The target was HesB, an Fe-S cluster assembly protein from Actinomycetota, or possibly one domain of it. Its binding site consisted mainly of β-strands, bordered by helices and loops. The binder was a nanobody that engaged this site through CDR3 and a few framework residues. All structures and binding effects described here were computed, and none was measured.

Target sequence: MLTLTDTAADIVKQIADQVPDADASGLRISTTEQGAETGLTLTAAAVPEPGDQVLDEHGARVFLDETAAAILDDKVLDAQVQPDGAVAFDVAQQS

Starting nanobody: QLQLVETGGGLVKPGGSLRLSCVVSGFPISDLSMAWVRQAPGKELEWVSNIDPDDGGIYYEDSVKGRFTISTDNAKNTLYLQMSSLKPEDTAVYYCARARYLEDFFALERWGQGTQVTVSS

The two are predicted to dock like this:
């Protein structure tokens, strides 16, 4: 199961708070075809899509499509706030 | 705050042209890879093109090669997609995204609302 660092959880909550009129908003991670390869897409979402895995770590909601859930099952989502205020997500191996 | 605002969509006839713009706030587009992606009704998000910073290249999905041109204006922090010879198959909501690798995966951070392109007779 994907886990979040404390910093990533805080950033996910901030992203969710920017979605208007949504009490169940979160970060959605889905898969995108890139020619013959599969990539990931990160976006703010007001609700999960049908079939999404829903993670909630202390109010930080992450929605994973079926393929993304499998890909990220052994990963940690991290985030950094850069000096100019920009947010950068990162993914690392658990353990 | 990171913000991506897509504009320039519309209704055009087959063979027509459009220029999409993406105004970026929160980071300089010259520092990271940028991409255009699209989602047609009832379909999954499809990668269209990306432009890498510095020594990186420009890449296009096969179905758009020779018809679409990605470019940047770093002074305006704006990403462009010039579309020509448009086909009905190009009908979609177009998004710009920040592209990067997350460990071994190419990842797209899509934060904007997108701009609708409709190609119809």
């Amino acid at each position: 199961m994907l886990t979040l660092t404390d910093t990533a959880a805080d950033i996910v909550k901030q992203i969710a708070d920017q979605v208007p009129d949504a009490d169940a908003s979160g970060l959605r991670i889905s898969t995108t075809e890139q020619g013959a390869e599969t990539g990931l897409t990160l976006t703010a979402a007001a609700v999960p899509e049908p079939g999404d895995q829903v993670l909630d770590e202390h109010g930080a909601r992450v929605f994973l499509d079926e393929t993304a859930a499998a890909i990220l099952d052994d990963k940690v989502l991290d985030a950094q706030v850069q000096p100019d205020g920009a947010v950068a997500f990162d993914v690392a191996q658990q353990s | 705050q990171l913000q991506l605002v897509e504009t320039g969509g519309g209704l055009v006839k087959p063979g027509g042209s459009l220029r999409l713009s993406c105004v970026v706030s929160g980071f300089p587009i010259s520092d990271l890879s940028m991409a255009w992606v699209r989602q047609a009704p009832g379909k999954e998000l499809e990668w269209v093109s990306n432009i890498d910073p510095d020594d990186g290249g420009i890449y296009y999905e096969d179905s758009v090669k020779g018809r679409f041109t990605i470019s940047t204006d770093n002074a305006k922090n704006t990403l462009y997609l010039q579309m020509s010879s448009l086909k009905p198959e190009d009908t979609a909501v177009y998004y710009c995204a920040r592209a990067r690798y997350l460990e071994d995966f190419f990842a797209l951070e899509r934060w904007g609302q997108g701009t609708q392109v409709t190609v119809s007779s």

Each variant was built on the current lead, initially the starting nanobody, and compared with it. All mutations were in the nanobody.

L102P replaced a CDR3 leucine that rested against target D90 and V91. Predicted binding was reduced, and no reliable complex was obtained. Proline may have restricted the loop's backbone while also removing the leucine's packing.

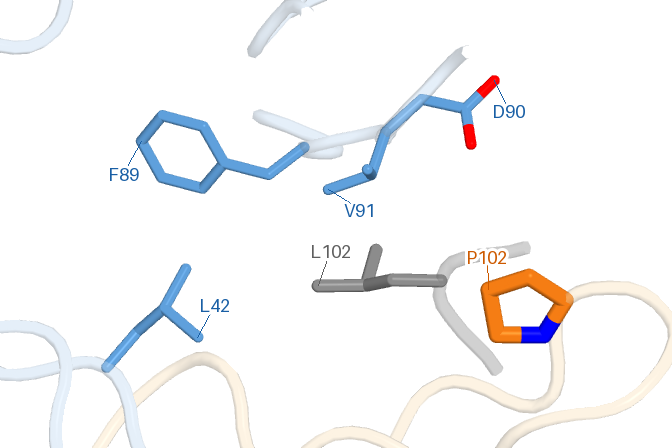
L102P laid onto the lead's pose near target D90 and V91, with the old side chain gray, the new one orange and target residues blue. The close-ups each come from a single predicted structure, whose polar contacts are dashed; the text follows the consensus of the predictions, so the two can differ.

A107L enlarged a CDR3 alanine that only grazed target L40 and L42. The modelled interaction became much stronger, and this variant became the current lead. L107 packed against target L40, while nanobody F105 reached target V91 and nanobody F106 gained packing and a backbone hydrogen bond with target T38. Leucine probably filled a hydrophobic gap and helped seat the neighboring residues.

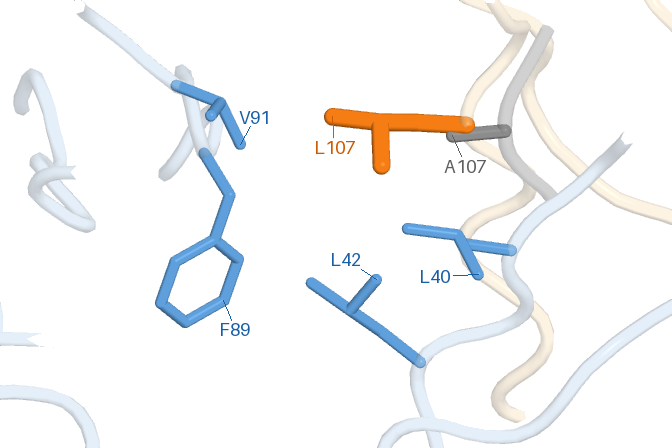
A107L with target L40, L42, F89 and V91.

L107F/L108K altered that leucine and its neighbor L108, which lay against target T32 and T41 and paired its backbone with target L40 and L42. The variant underperformed badly in silico and had no dependable pose. Phenylalanine may have been too bulky, or lysine's charge costly to bury, but the effects were not separated.

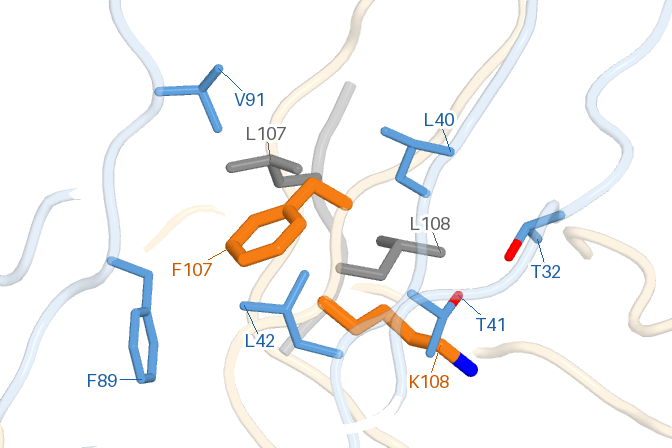
L107F/L108K laid onto the lead's pose, with target T32, L40, T41 and L42.

R110T shortened a CDR3 arginine that contacted target T41 and hydrogen-bonded to target L42 and T43. Predicted binding was essentially unchanged, and the mutation was not kept. Threonine preserved the backbone pairing with L42 and still bonded to T43, suggesting that arginine's length and charge were dispensable.

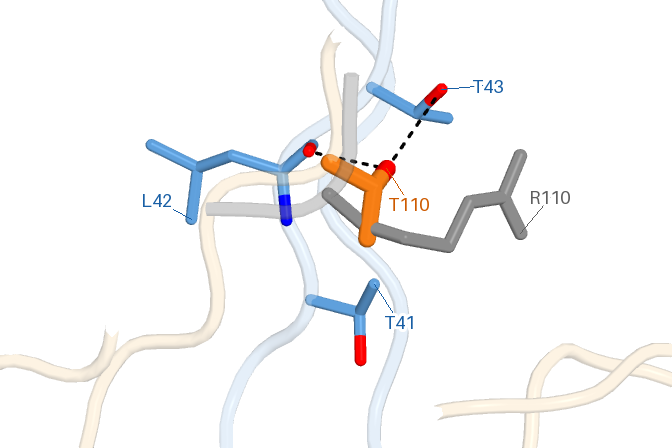
R110T with target T41, L42 and T43.

E109S/R110H changed the same arginine together with CDR3 E109, whose side chain bonded to the backbone of target F89. Predicted binding fell sharply, and the nanobody could not be placed with confidence. Disrupted hydrogen bonding to two target strands was a plausible cause, although neither mutation could be blamed alone.

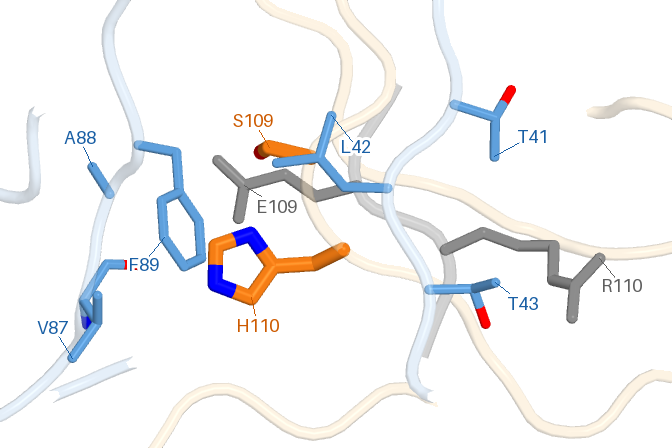
E109S/R110H laid onto the lead's pose, with target T41, L42, T43 and F89.

L108W/R110L substituted two residues that paired with the target strand spanning L40 to T43. This variant was predicted to bind more weakly. Both positions kept their backbone pairing and packing, but L110 made no bonds to T43, and framework L45 and W47 lost their backbone bonds to target E33. Either the missing polar contacts or tryptophan's bulk could have been responsible.

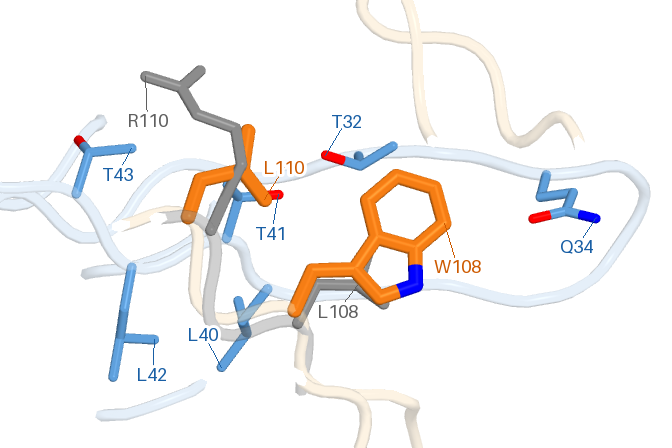
L108W/R110L with target T32, L40, T41, L42 and T43.

F105H exchanged a CDR3 phenylalanine nestled among target T38, L40, I71 and V91. The modelled interaction weakened. Histidine retained only the I71 contact, and the framework bonds to target E33 were lost. Its smaller, more polar ring was probably a poor match for this largely hydrophobic patch.

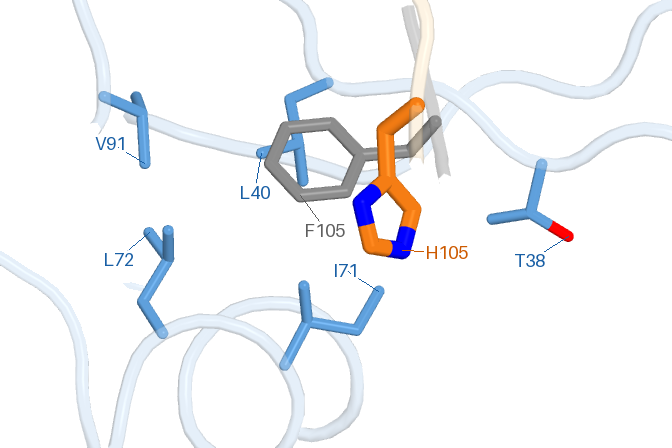
F105H with target T38, L40, I71, L72 and V91.

R98T removed an arginine near the start of CDR3 that bonded to the backbone of target V87 and lay against target A88. Predicted binding was greatly reduced, with no reliable pose. Threonine was likely too short to reach that strand.

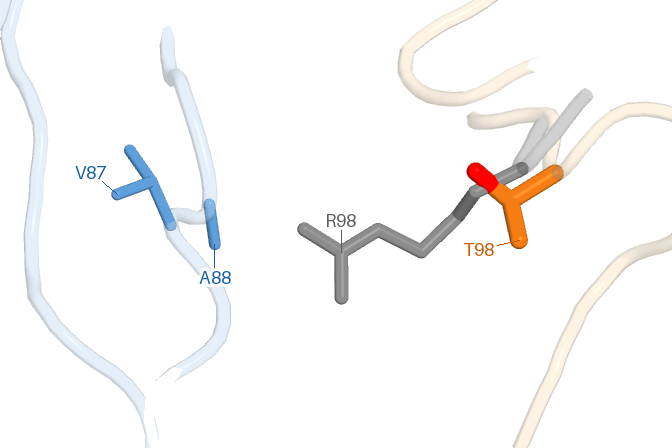
R98T with target V87 and A88.

E109W put tryptophan in place of the glutamate bonded to the target F89 backbone. It underperformed the current lead by a wide margin in silico. Tryptophan packed against target A88 and F89 and bonded to the target V87 backbone, but the F89 bond and the framework bonds to target E33 disappeared. The added packing apparently could not replace a carboxylate accepting a backbone hydrogen bond.

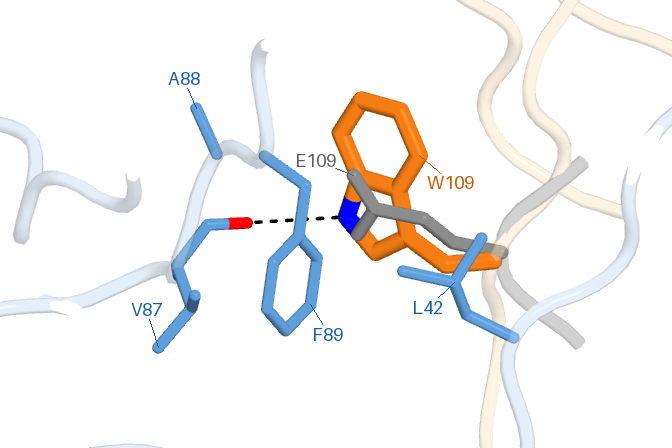
E109W with target L42, V87, A88 and F89.

R98Y/R100I replaced two CDR3 arginines, the first engaging target V87 and A88 and the second only brushing target A88, F89 and D90. The modelled interaction became far weaker, and no trustworthy pose emerged. This agreed with the R98T result, though a contribution from R100I could not be excluded.

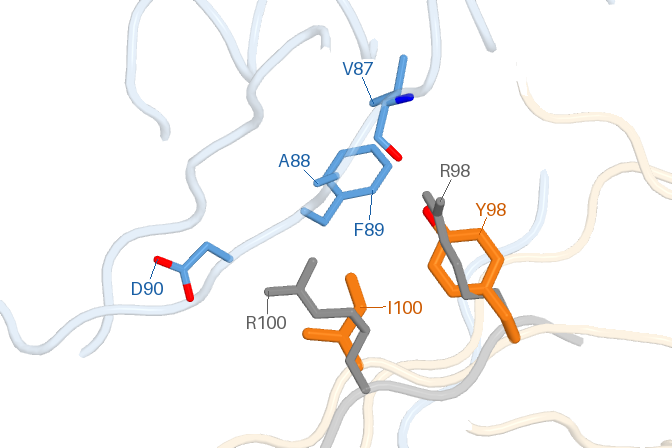
R98Y/R100I with target V87, A88, F89 and D90.

R110N placed asparagine at the position that ran along target T41, L42 and T43. Predicted binding dropped steeply. N110 lost those contacts and merely skimmed target V87, while the nanobody's N-terminus met target D84 and A86, suggesting a shifted pose. Since threonine had been tolerated, side-chain geometry probably mattered here beyond polarity alone.

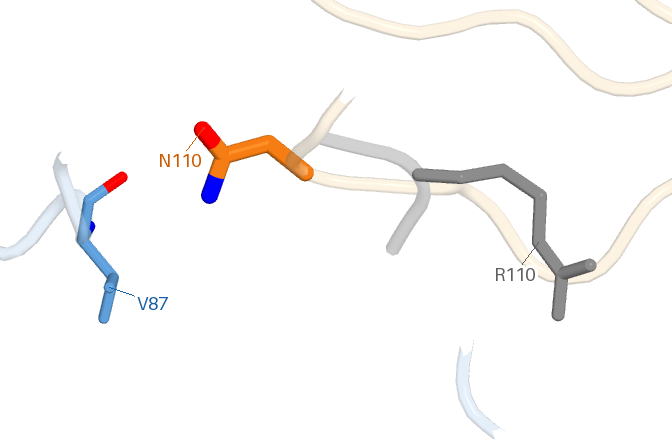
R110N near target V87, with the earlier nanobody laid onto the new pose.

E109L exchanged the glutamate bonded to target F89 for a nonpolar residue of similar size. The variant was predicted to bind much more weakly, and its placement was uncertain. Leucine's side chain cannot accept a hydrogen bond, which again pointed to a role for the carboxylate.

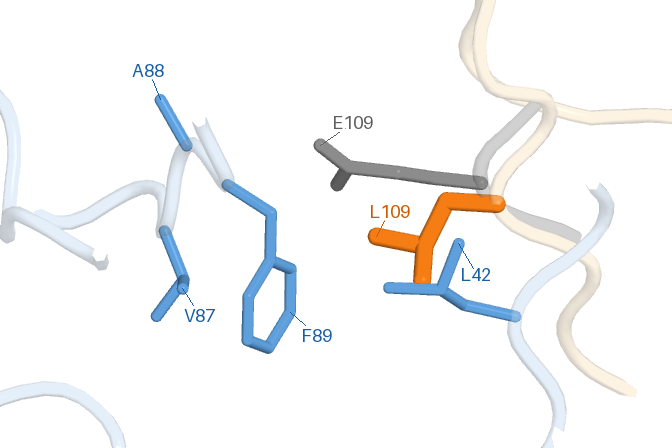
E109L with target L42, V87, A88 and F89.

F27Y added a hydroxyl to a CDR1 phenylalanine that touched target A86. Predicted binding stayed about the same, and the current lead was retained. Tyrosine kept that contact and also reached target D84, so this edge of the site seemed to accommodate either ring.

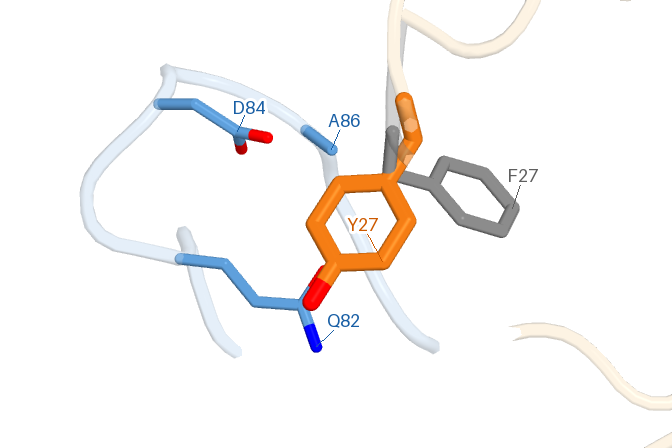
F27Y with target Q82, D84 and A86.

L102W enlarged the CDR3 leucine that contacted target V91 in the current lead. A large loss of predicted binding followed. Tryptophan packed against target V91 and A92, while nanobody F27 lost its contact with target A86. These modest changes did not explain the size of the loss.

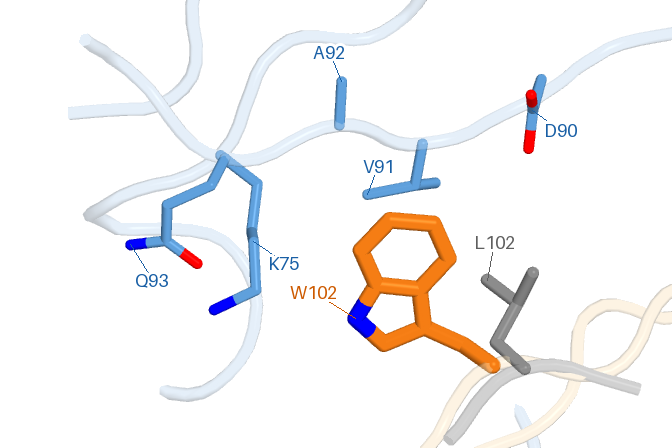
L102W with target K75, D90, V91 and A92.

R100K/Y101R changed two CDR3 residues: an arginine in marginal contact with target A88, F89 and D90, and a tyrosine with no steady target partner. Predicted binding improved, and both mutations joined A107L in the current lead. K100 bonded to the target F89 backbone, and R101 formed a salt bridge with target E37. Nanobody F105 and E109 gained packing, whereas F106 and L107 lost some. The new polar contacts probably helped, but neither mutation was tested alone.

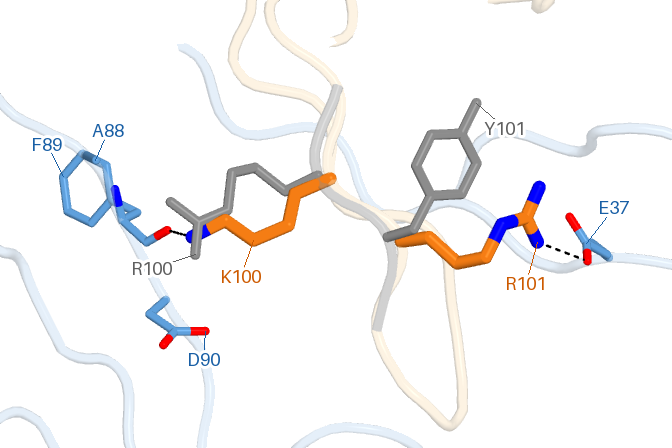
R100K/Y101R with target E37, A88, F89 and D90.

F106N replaced a CDR3 phenylalanine that now held target T38 and L40 only through backbone hydrogen bonds. The variant was predicted to bind more tightly and became the current lead. Asparagine kept those bonds, packed against target Q34 and added hydrogen bonds to target Q34 and E37. Its amide appeared to suit this polar loop better than an aromatic ring did.

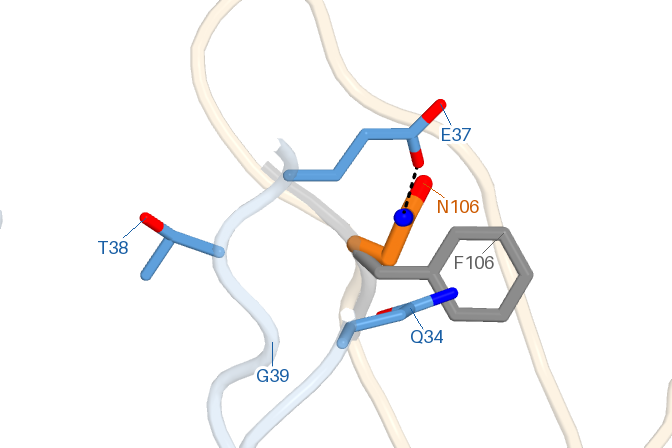
F106N with target Q34, E37, T38 and G39.

N106S shortened the asparagine that engaged target Q34 and E37. The modelled interaction got weaker. Serine retained only the backbone pairing, and a salt bridge between nanobody D104 and target K75 was also lost. Although polar, serine was probably too short to reach the loop.

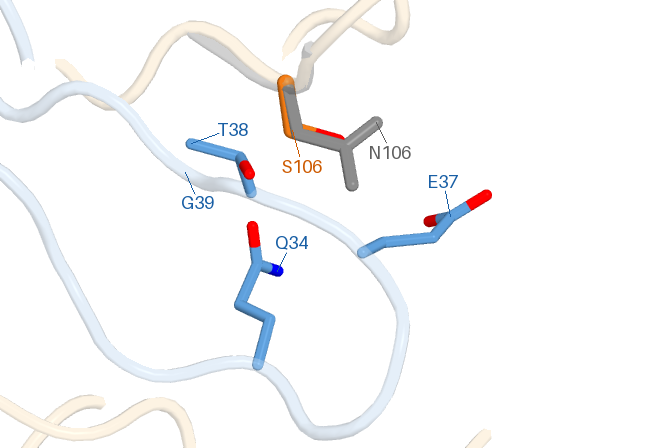
N106S with target Q34, E37, T38 and G39.

The best design overall carried R100K/Y101R/F106N/A107L. It far outperformed the starting nanobody in silico, and its interface was modelled with confidence.

Final nanobody: QLQLVETGGGLVKPGGSLRLSCVVSGFPISDLSMAWVRQAPGKELEWVSNIDPDDGGIYYEDSVKGRFTISTDNAKNTLYLQMSSLKPEDTAVYYCARAKRLEDFNLLERWGQGTQVTVSS

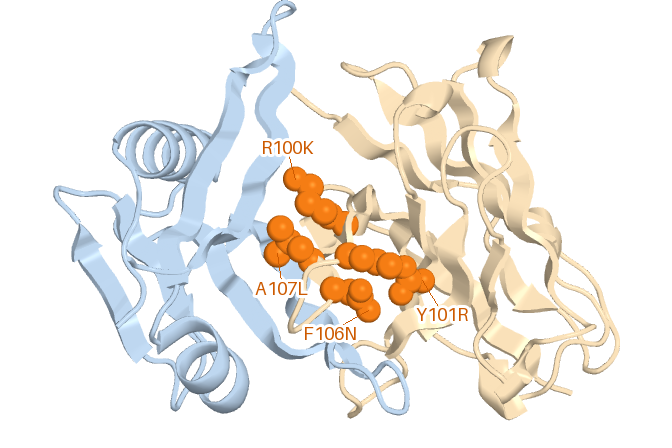
The final complex, with the target pale blue, the nanobody pale orange and the side chains that differ from the start as orange spheres.

The predictions favored a CDR3 whose backbone paired with target T38, L40 and L42 through positions 106, 108 and 110, supported by framework L45 and W47 at target E33. They also favored well-fitted hydrophobic side chains: F105 against target L40, I71, L72 and V91, and leucine rather than alanine at 107, which in the final design met target L42, F89 and V91. Framework W111, never varied, covered a patch that included target I15, L27 and F89.

Around this core, the preferred residues were polar ones able to reach a partner: arginine at 98 beside target V87 and A88, glutamate at 109 for the target F89 backbone, asparagine at 106 for target Q34 and E37, and the K100/R101 pair for target F89 and E37. Position 110 accepted arginine or threonine, both bonding to target T43, and position 27 accepted phenylalanine or tyrosine. The predictions argued against proline or tryptophan at 102, histidine at 105, hydrophobic residues at 109, asparagine at 110, and shortening 98 to threonine or 106 to serine.